# Mutating a minibinder against a MazF family toxin

The surface covered by this binder combines aromatic and aliphatic side chains with a neighbouring group of lysines and arginines. It belongs to a MazF family toxin from Lactobacillaceae, part of a toxin-antitoxin system. All structures and binding changes described here are computed from modelled interfaces, not measured.

Target sequence: MKIENTDIVYAYVRFSDKSGGKSRPVLIFQMPGYPLIAYKITSRYDNKPDYLKRVFYEIKHWQEAGLRKKSWVDTAFKIDMNRLQIVSIFGQLHIEDVIGLRDFINQL

Starting binder sequence: QSPFTADERRRLREIRREFRDEVRELRRRARSGESLPDVYQWFLDTVGKAVSSKLASIPSLAKLDDPDDRVELFVAAALAEQ

Co-folded model of the target and the binder:
């Protein structure tokens, strides 16, 4: 299975403290000049504190990307690819969201 | 934005005091204009395991399976309550 930049996947993600892991949707993403990493995707936004909302990018075209709910990219933590075991591919981020997310990250 | 009980808020304050040097540096980095994801990542890399372990004693946070989700909320709250 080949994983590419902008793929949205279901992956087993090992926790950063190595206490275990959990399968969840993640975005595989590469900023120009940087390696591929992953970001968590969440559908839970409204109850998040402001300083966390500031690092959540709203996916505009989530249905076309293969997601079942309105979803956000959580840019708080970059996940190294070596923490992932890919289970399946949901789809790819729409080109307008690729541009939007790149701009969002550059303005952080 | 306080979904926590009074007891949980007291416990959060105790944890912030236990990690007071790191919380102070966290706030300094945010005020200096460092990118928020870099600030979150610095905190996670520095004390994330220890902090998440303490946060597991708070019922509202213990429900979160991912320790990093606990740390995200702790950092966001600490930045809000300077």
């Amino acid at each position: 299975m080949k994983i590419e930049n902008t793929d949205i996947v279901y992956a087993y993600v090992r926790f950063s403290d190595k206490s275990g892991g959990k399968s969840r949707p993640v975005l595989i993403f590469q900023m120009p000049g940087y390696p591929l990493i992953a970001y968590k995707i969440t559908s839970r936004y409204d109850n998040k504190p402001d300083y966390l909302k500031r690092v959540f990018y709203e996916i505009k075209h989530w249905q076309e990307a293969g997601l079942r709910k309105k979803s956000w990219v959580d840019t708080a933590f970059k996940i190294d690819m070596n923490r992932l075991q890919i289970v399946s591919i949901f789809g790819q981020l729409h080109i307008e969201d690729v541009i939007g997310l790149r701009d969002f990250i550059n303005q952080l | 934005q306080s979904p926590f009980t009074a007891d949980e808020r007291r416990r959060l304050r105790e944890i912030r005091r236990e990690f007071r040097d790191e919380v102070r540096e966290l706030r300094r980095r945010a005020r200096s204009g460092e990118s928020l994801p870099d600030v979150y990542q610095w905190f996670l890399d520095t004390v994330g395991k220890a902090v998440s372990s303490k946060l597991a004693s708070i019922p509202s946070l213990a429900k979160l399976d991912d320790p990093d989700d606990r740390v995200e909320l702790f950092v966001a709250a600490a930045l809000a309550e300077q």

The 82-residue binder meets the toxin with helix 2, helix 4 and the loop leading into helix 4. Its Leu36, Pro37 and Tyr40 lie on a largely nonpolar patch that includes target Tyr51, Leu52, Val55 and Phe77. Its Asp65, Asp66, Asp69 and Glu72 face target Lys22, Arg24 and Lys40. Each variant is compared with its parent, the best design up to that point. Mutations come in pairs, so their individual effects can only be inferred.

## A76L/L79H

A76L/L79H is predicted to weaken binding. In helix 4, binder Ala76 fits against target Pro49 and Tyr51, whereas leucine leaves Pro49 and reaches Leu52 and Val55. Binder His79 trades packing on Tyr51 for a hydrogen bond to target Arg54. Binder Leu36 loses its original partners, suggesting that the larger Leu76 crowds it out.

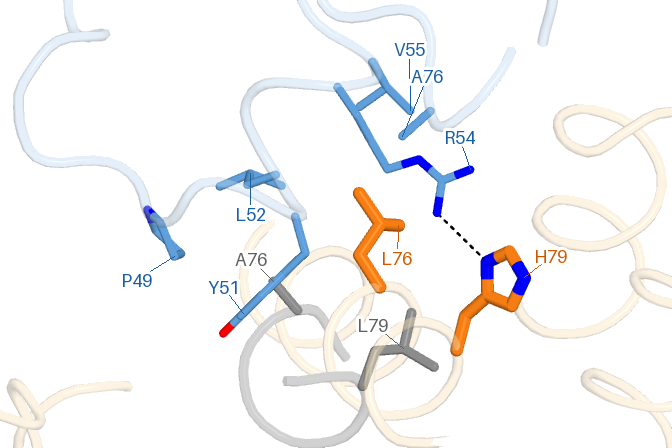
A76L/L79H near target Pro49, Tyr51 and Arg54, with old side chains gray, new ones orange and target residues blue. Here and below, any dashes link polar atoms that lie close in one sampled model; some don't hold up in repeat predictions, and the text doesn't count them.

## D65V/D66N

The D65V/D66N variant is expected to be a much weaker binder. Both new loop residues touch target Phe15, but the salt bridges to target Lys22, Arg24 and Lys40 disappear. Asparagine is nearly the shape of aspartate, so lost charge is a plausible cause.

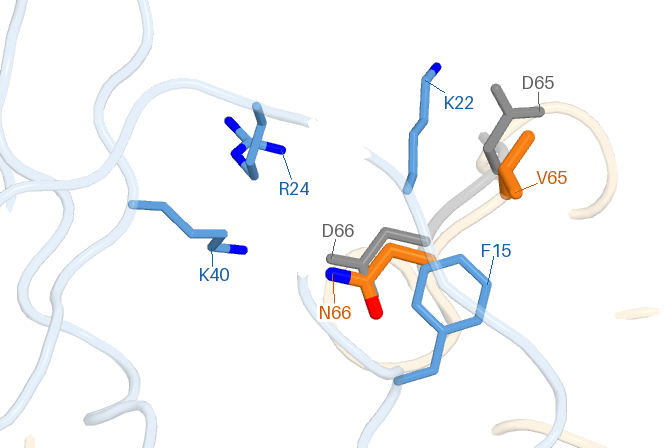
D65V/D66N beside target Phe15, Lys22, Arg24 and Lys40.

## D69A/E72S

D69A/E72S underperforms badly in silico, and its placement on the toxin is uncertain. In the parent, both helix 4 acids pair with target Lys40, while binder Glu72 also rests against target Leu52, Ala76 and Phe77. Short, neutral replacements probably sacrifice both attraction and packing.

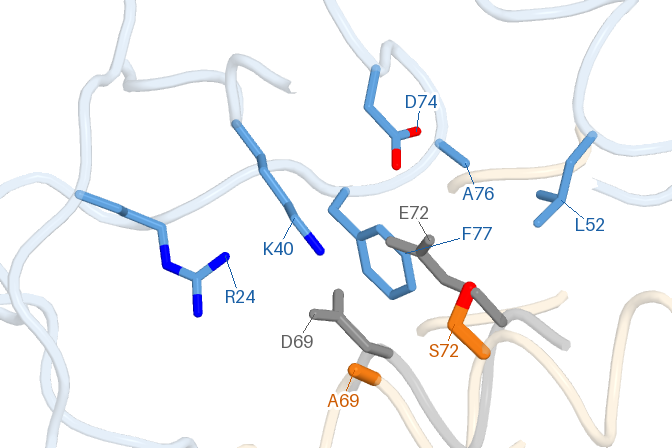
D69A/E72S with target Arg24, Lys40, Leu52 and Phe77.

## L36Y/K49H

With L36Y/K49H, the design is predicted to bind far more weakly. The parent's Leu36 nestles against target Tyr51, Arg54 and Val55, and its Lys49 touches target Asp17. A rigid ring may suit the leucine's site poorly, but there is no reliable model of the complex to check.

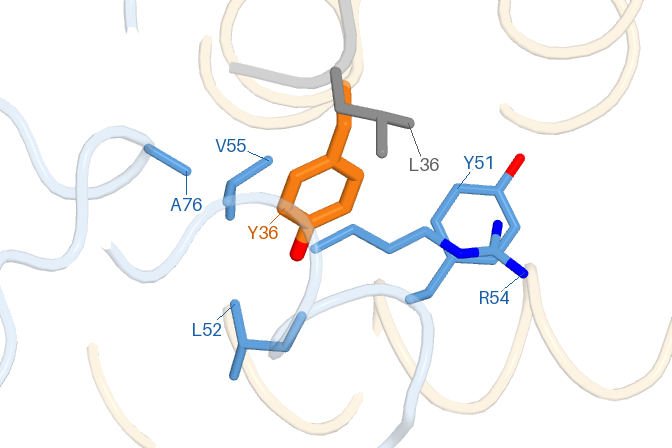
L36Y near target Tyr51, Arg54 and Val55.

## L36F/P67R

L36F/P67R is predicted to weaken binding sharply, and the binder finds no convincing position. Besides putting a ring at position 36, it replaces the proline that begins helix 4 and lies against target Phe15 and Asp17. A flexible, positive arginine is probably a poor substitute so near the toxin's basic residues.

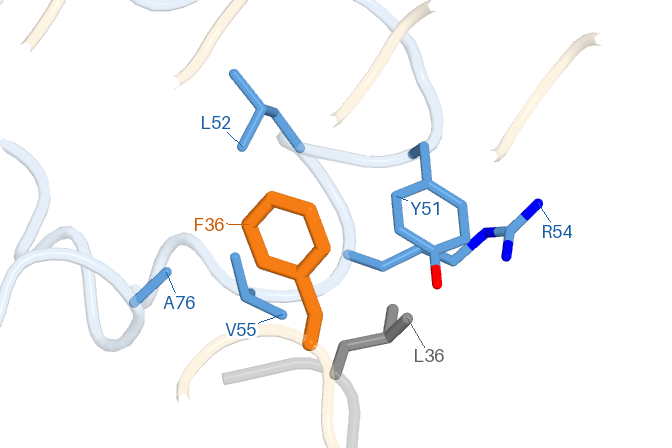
L36F near target Tyr51, Leu52 and Val55.

## S35N/D66E

S35N/D66E underperforms in silico. Where binder Ser35 only grazes target Leu108, asparagine packs against it and hydrogen bonds to the backbone of Ile105 and Leu108. Binder Glu66 keeps the aspartate's salt bridges and adds target Lys22. These gains do not explain the result, although binder Leu36 does lose target Tyr51.

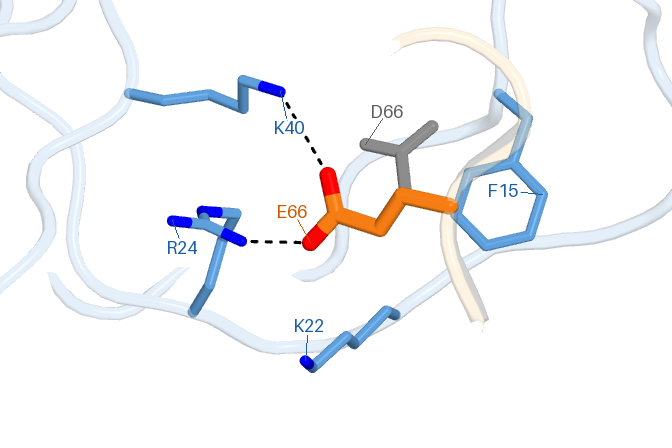
D66E among target Phe15, Lys22, Arg24 and Lys40.

## L36R/D65L

The L36R/D65L variant is predicted to bind much more weakly. Of the leucine's partners, binder Arg36 retains only target Val55, and its charge may be unwelcome near target Arg54. Binder Leu65 gives up the salt bridge to target Lys22 without finding a lasting replacement. Binder Tyr40 also slips away from target Tyr51 and Leu52.

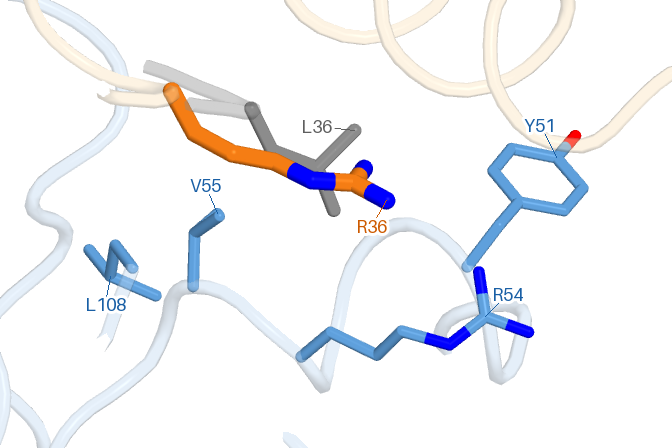
L36R with target Tyr51, Arg54 and Val55.

## E72R/L73S

E72R/L73S is expected to be a far weaker binder, with no dependable bound arrangement. Binder position 72 turns positive where it had paired with target Lys40, and serine replaces the leucine that covers target Pro49. Repulsion and lost nonpolar surface could both contribute.

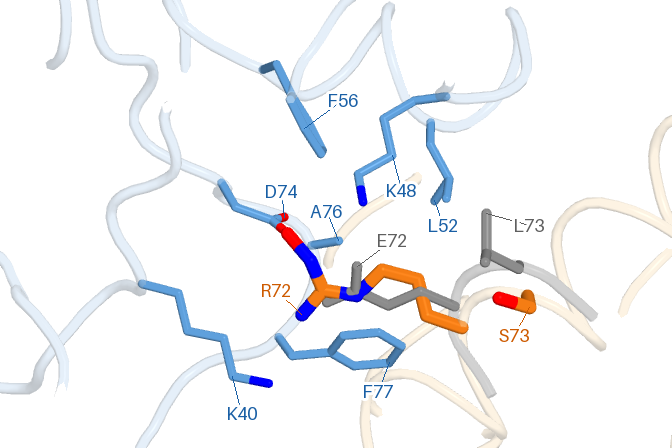
E72R/L73S near target Lys40, Leu52, Asp74 and Phe77.

## D69E/E72R

D69E/E72R is predicted to weaken binding greatly. Binder Glu69 keeps target Lys40 and exchanges Arg24 for Lys48. Binder Arg72 forms a salt bridge with target Asp74, but leaves Lys40 and Leu52. Meanwhile, binder Tyr40 and Leu44 lose target Phe77, suggesting that the new charge pair comes at the expense of surrounding packing.

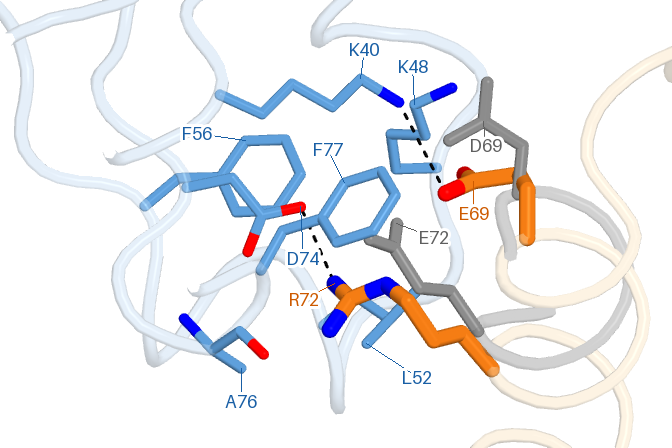
D69E/E72R with target Lys40, Lys48, Asp74 and Phe77.

## P37N/Y40F

The P37N/Y40F variant is predicted to bind more tightly and becomes the parent. Binder Phe40 keeps the tyrosine's packing on target Leu52, Ala76 and Phe77, while losing its hydrogen bond to the Tyr51 backbone. Binder Asn37 retains target Leu108 but releases Val55 and Thr75, and binder Ser35 settles against Leu108. One possible explanation is that burying the tyrosine hydroxyl costs more than its hydrogen bond repays.

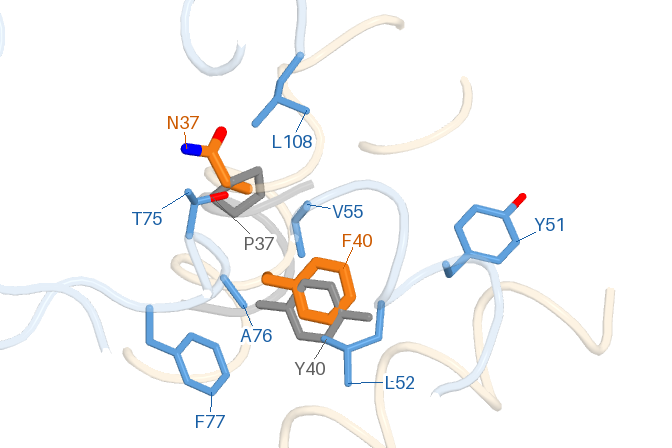
P37N/Y40F against target Leu52, Ala76, Phe77 and Leu108.

## D66A/E72A

D66A/E72A falls well short of the parent, underperforming heavily in silico. The binder's new alanines still touch target Phe15, Leu52 and Phe77, but neither can pair with Lys40 as the acids do. Position 72 also loses target Ala76. The remaining nonpolar contact is apparently too little to compensate.

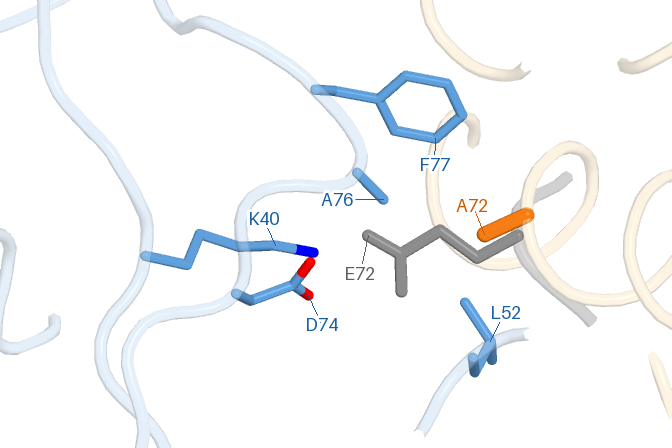
E72A near target Lys40, Leu52 and Phe77.

## D66M/E72I

For D66M/E72I, binding is predicted to weaken severely, and the docking is doubtful. These larger nonpolar side chains offer more surface than alanine, yet they likewise remove binder partners for target Lys40. Hydrophobic bulk seems unable to replace polar groups here.

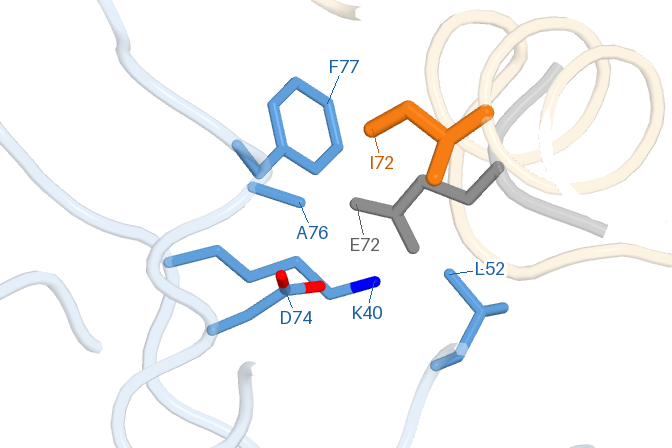
E72I with target Lys40, Asp74 and Phe77.

## Q41I/D66Q

Q41I/D66Q is expected to be a much weaker binder, and the model cannot place it with assurance. Isoleucine cannot make the side-chain hydrogen bond from binder Gln41 to the backbone of target Lys78. Glutamine at binder position 66 stays polar but lacks the charge that attracts target Lys40.

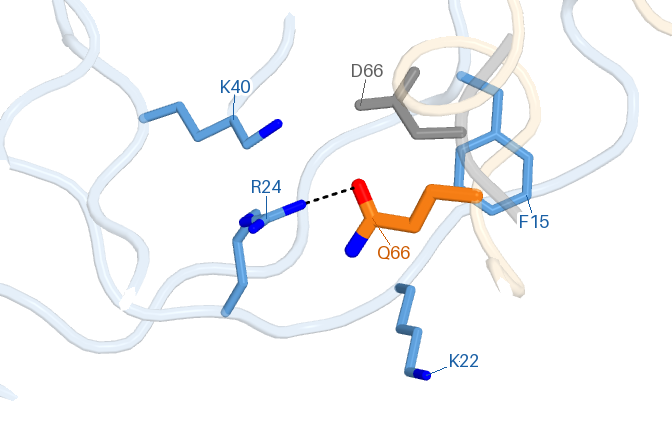
D66Q near target Phe15, Arg24 and Lys40.

## L36Y/L73M

The L36Y/L73M variant is predicted to bind far more weakly. Binder Met73 preserves contact with target Pro49, while Tyr36 leaves target Arg54 and extends to Leu52 and Ala76. Binder Phe40 loses Leu52, and Ser35 and Asn37 lose target Leu108. The ring appears to intrude on its neighbour's space and shift this end of helix 2.

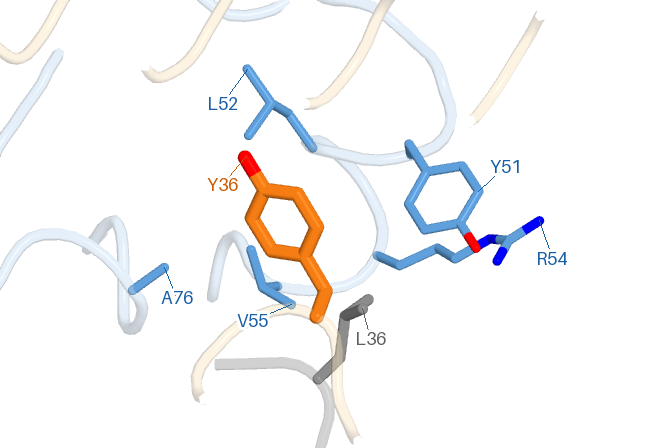
L36Y against target Tyr51, Leu52, Val55 and Ala76.

## S35P/D65E

S35P/D65E is predicted to strengthen binding, and both mutations join P37N/Y40F in the new parent. Binder Pro35 maintains packing on target Leu108 and may stiffen the loop entering helix 2. The longer Glu65 preserves the salt bridge to target Lys22 and also lies against that residue. Binder Lys49 regains contact with target Asp17.

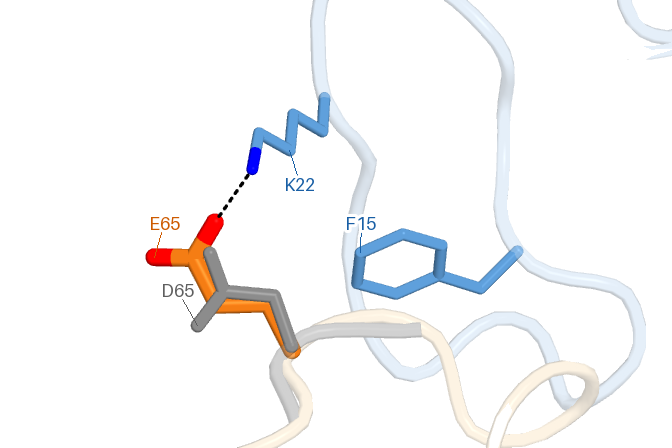
D65E beside target Phe15 and Lys22.

## L36F/F40S

L36F/F40S underperforms by a wide margin in silico. Binder Ser40 hydrogen bonds to the backbone of target Ala76 and still touches Phe77, but cannot reach Leu52 or Val55. Binder Phe36 picks up Leu52, though apparently without replacing the missing ring. The salt bridge from binder Glu72 to target Lys40 also breaks.

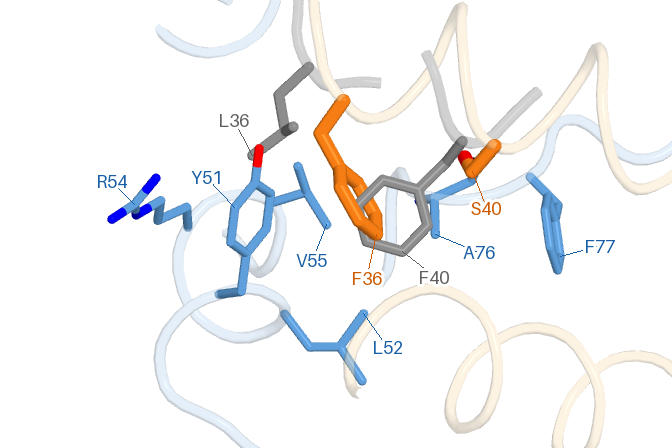
L36F/F40S with target Leu52, Val55, Ala76 and Phe77.

## D66S/D68I

The D66S/D68I variant is predicted to bind much more weakly and has no trustworthy bound structure. In the parent, Asp68 hydrogen bonds to target Ser16, touches Phe77 and pairs with Arg83. Isoleucine could supply only the packing, while serine at binder position 66 removes a charge facing target Lys40.

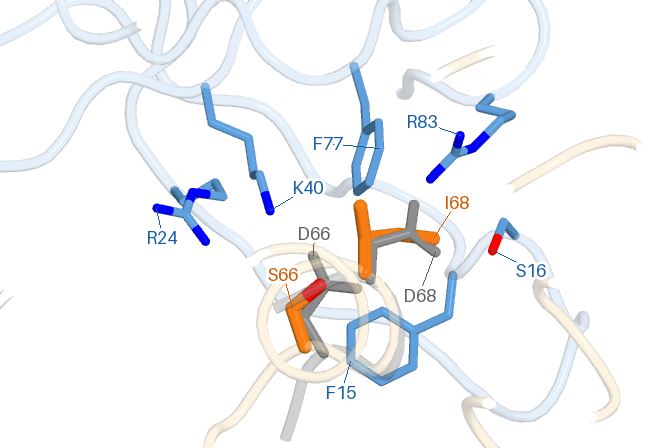
D66S/D68I laid onto the earlier design's pose, near target Ser16, Lys40 and Arg83.

## P35S/F40Y

Restoring two starting residues with P35S/F40Y is predicted to weaken binding. Both keep their packing and add hydrogen bonds to the target backbone, binder Ser35 at Leu108 and Tyr40 at Tyr51 and Leu52. However, binder Leu36 loses target Tyr51. The hydroxyls may not repay the cost of shedding water, or the loop may miss proline's rigidity.

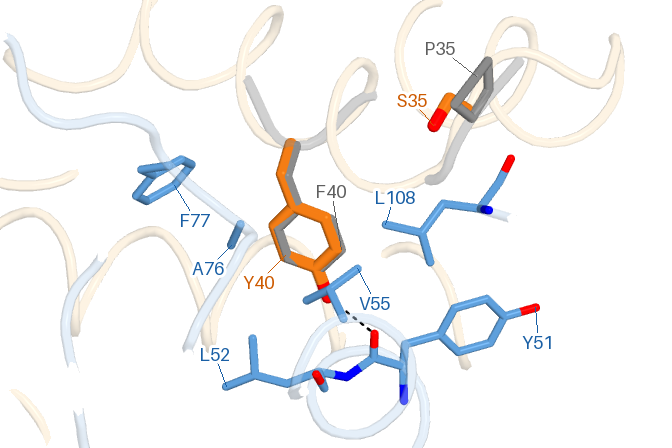
P35S/F40Y near target Tyr51, Leu52 and Leu108.

## L44A/E72Q

L44A/E72Q is predicted to bind about as tightly as the parent, which is retained. Binder Ala44 still touches target Phe77. Binder Gln72 keeps the glutamate's packing and gives up the Lys40 salt bridge, but hydrogen bonds to target Asp74, previously a nearby like charge. Shape and polarity may therefore matter more at position 72 than negative charge.

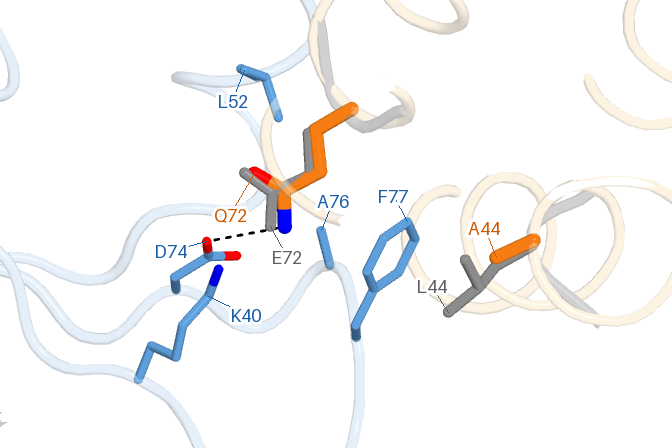
E72Q among target Lys40, Leu52, Asp74 and Phe77.

## The design carrying S35P/P37N/Y40F/D65E

The best design overall carries these four mutations. It is predicted to bind far more tightly than the starting binder, and its interface is modelled with confidence.

Final binder sequence: QSPFTADERRRLREIRREFRDEVRELRRRARSGEPLNDVFQWFLDTVGKAVSSKLASIPSLAKLEDPDDRVELFVAAALAEQ

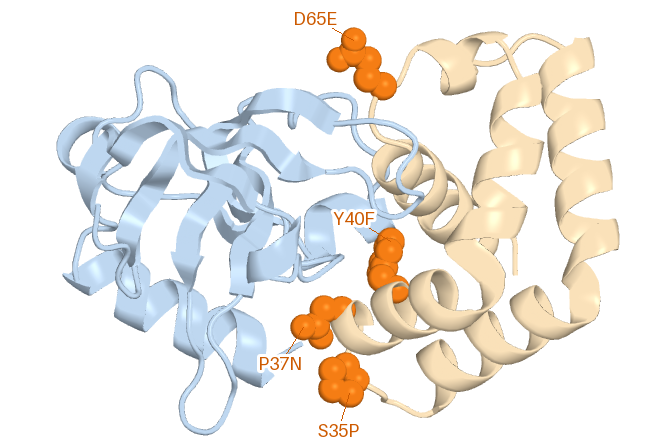
The final complex, with the target pale blue, the binder pale orange and side chains that differ from the start as orange spheres.

## What the target wants from a binder

On the nonpolar patch, the predictions favor leucine at binder position 36, against target Tyr51, Arg54 and Val55, and phenylalanine at 40, against Leu52, Val55, Ala76 and Phe77. Pro35 and Asn37 accompany them at target Leu108. Binder Leu73, a small Ala76 and Leu79 cover target Pro49 and Tyr51, while position 44 appears to tolerate alanine.

On the basic side, they favor binder acids: Glu65 for target Lys22, Asp66 and Asp69 for Lys40, and Asp68 for Ser16 and Arg83. Position 72 suits a long polar residue, glutamate or perhaps glutamine, that can pack on target Leu52 and Phe77 beside the charged Lys40 and Asp74.

The predictions argue against rings or arginine at binder position 36, serine at 40, neutral residues at 65 and 66, and short, nonpolar or positive residues at 72, although each was tested alongside another mutation. Added hydrogen bonds and salt bridges are poor guides when existing packing is lost with them.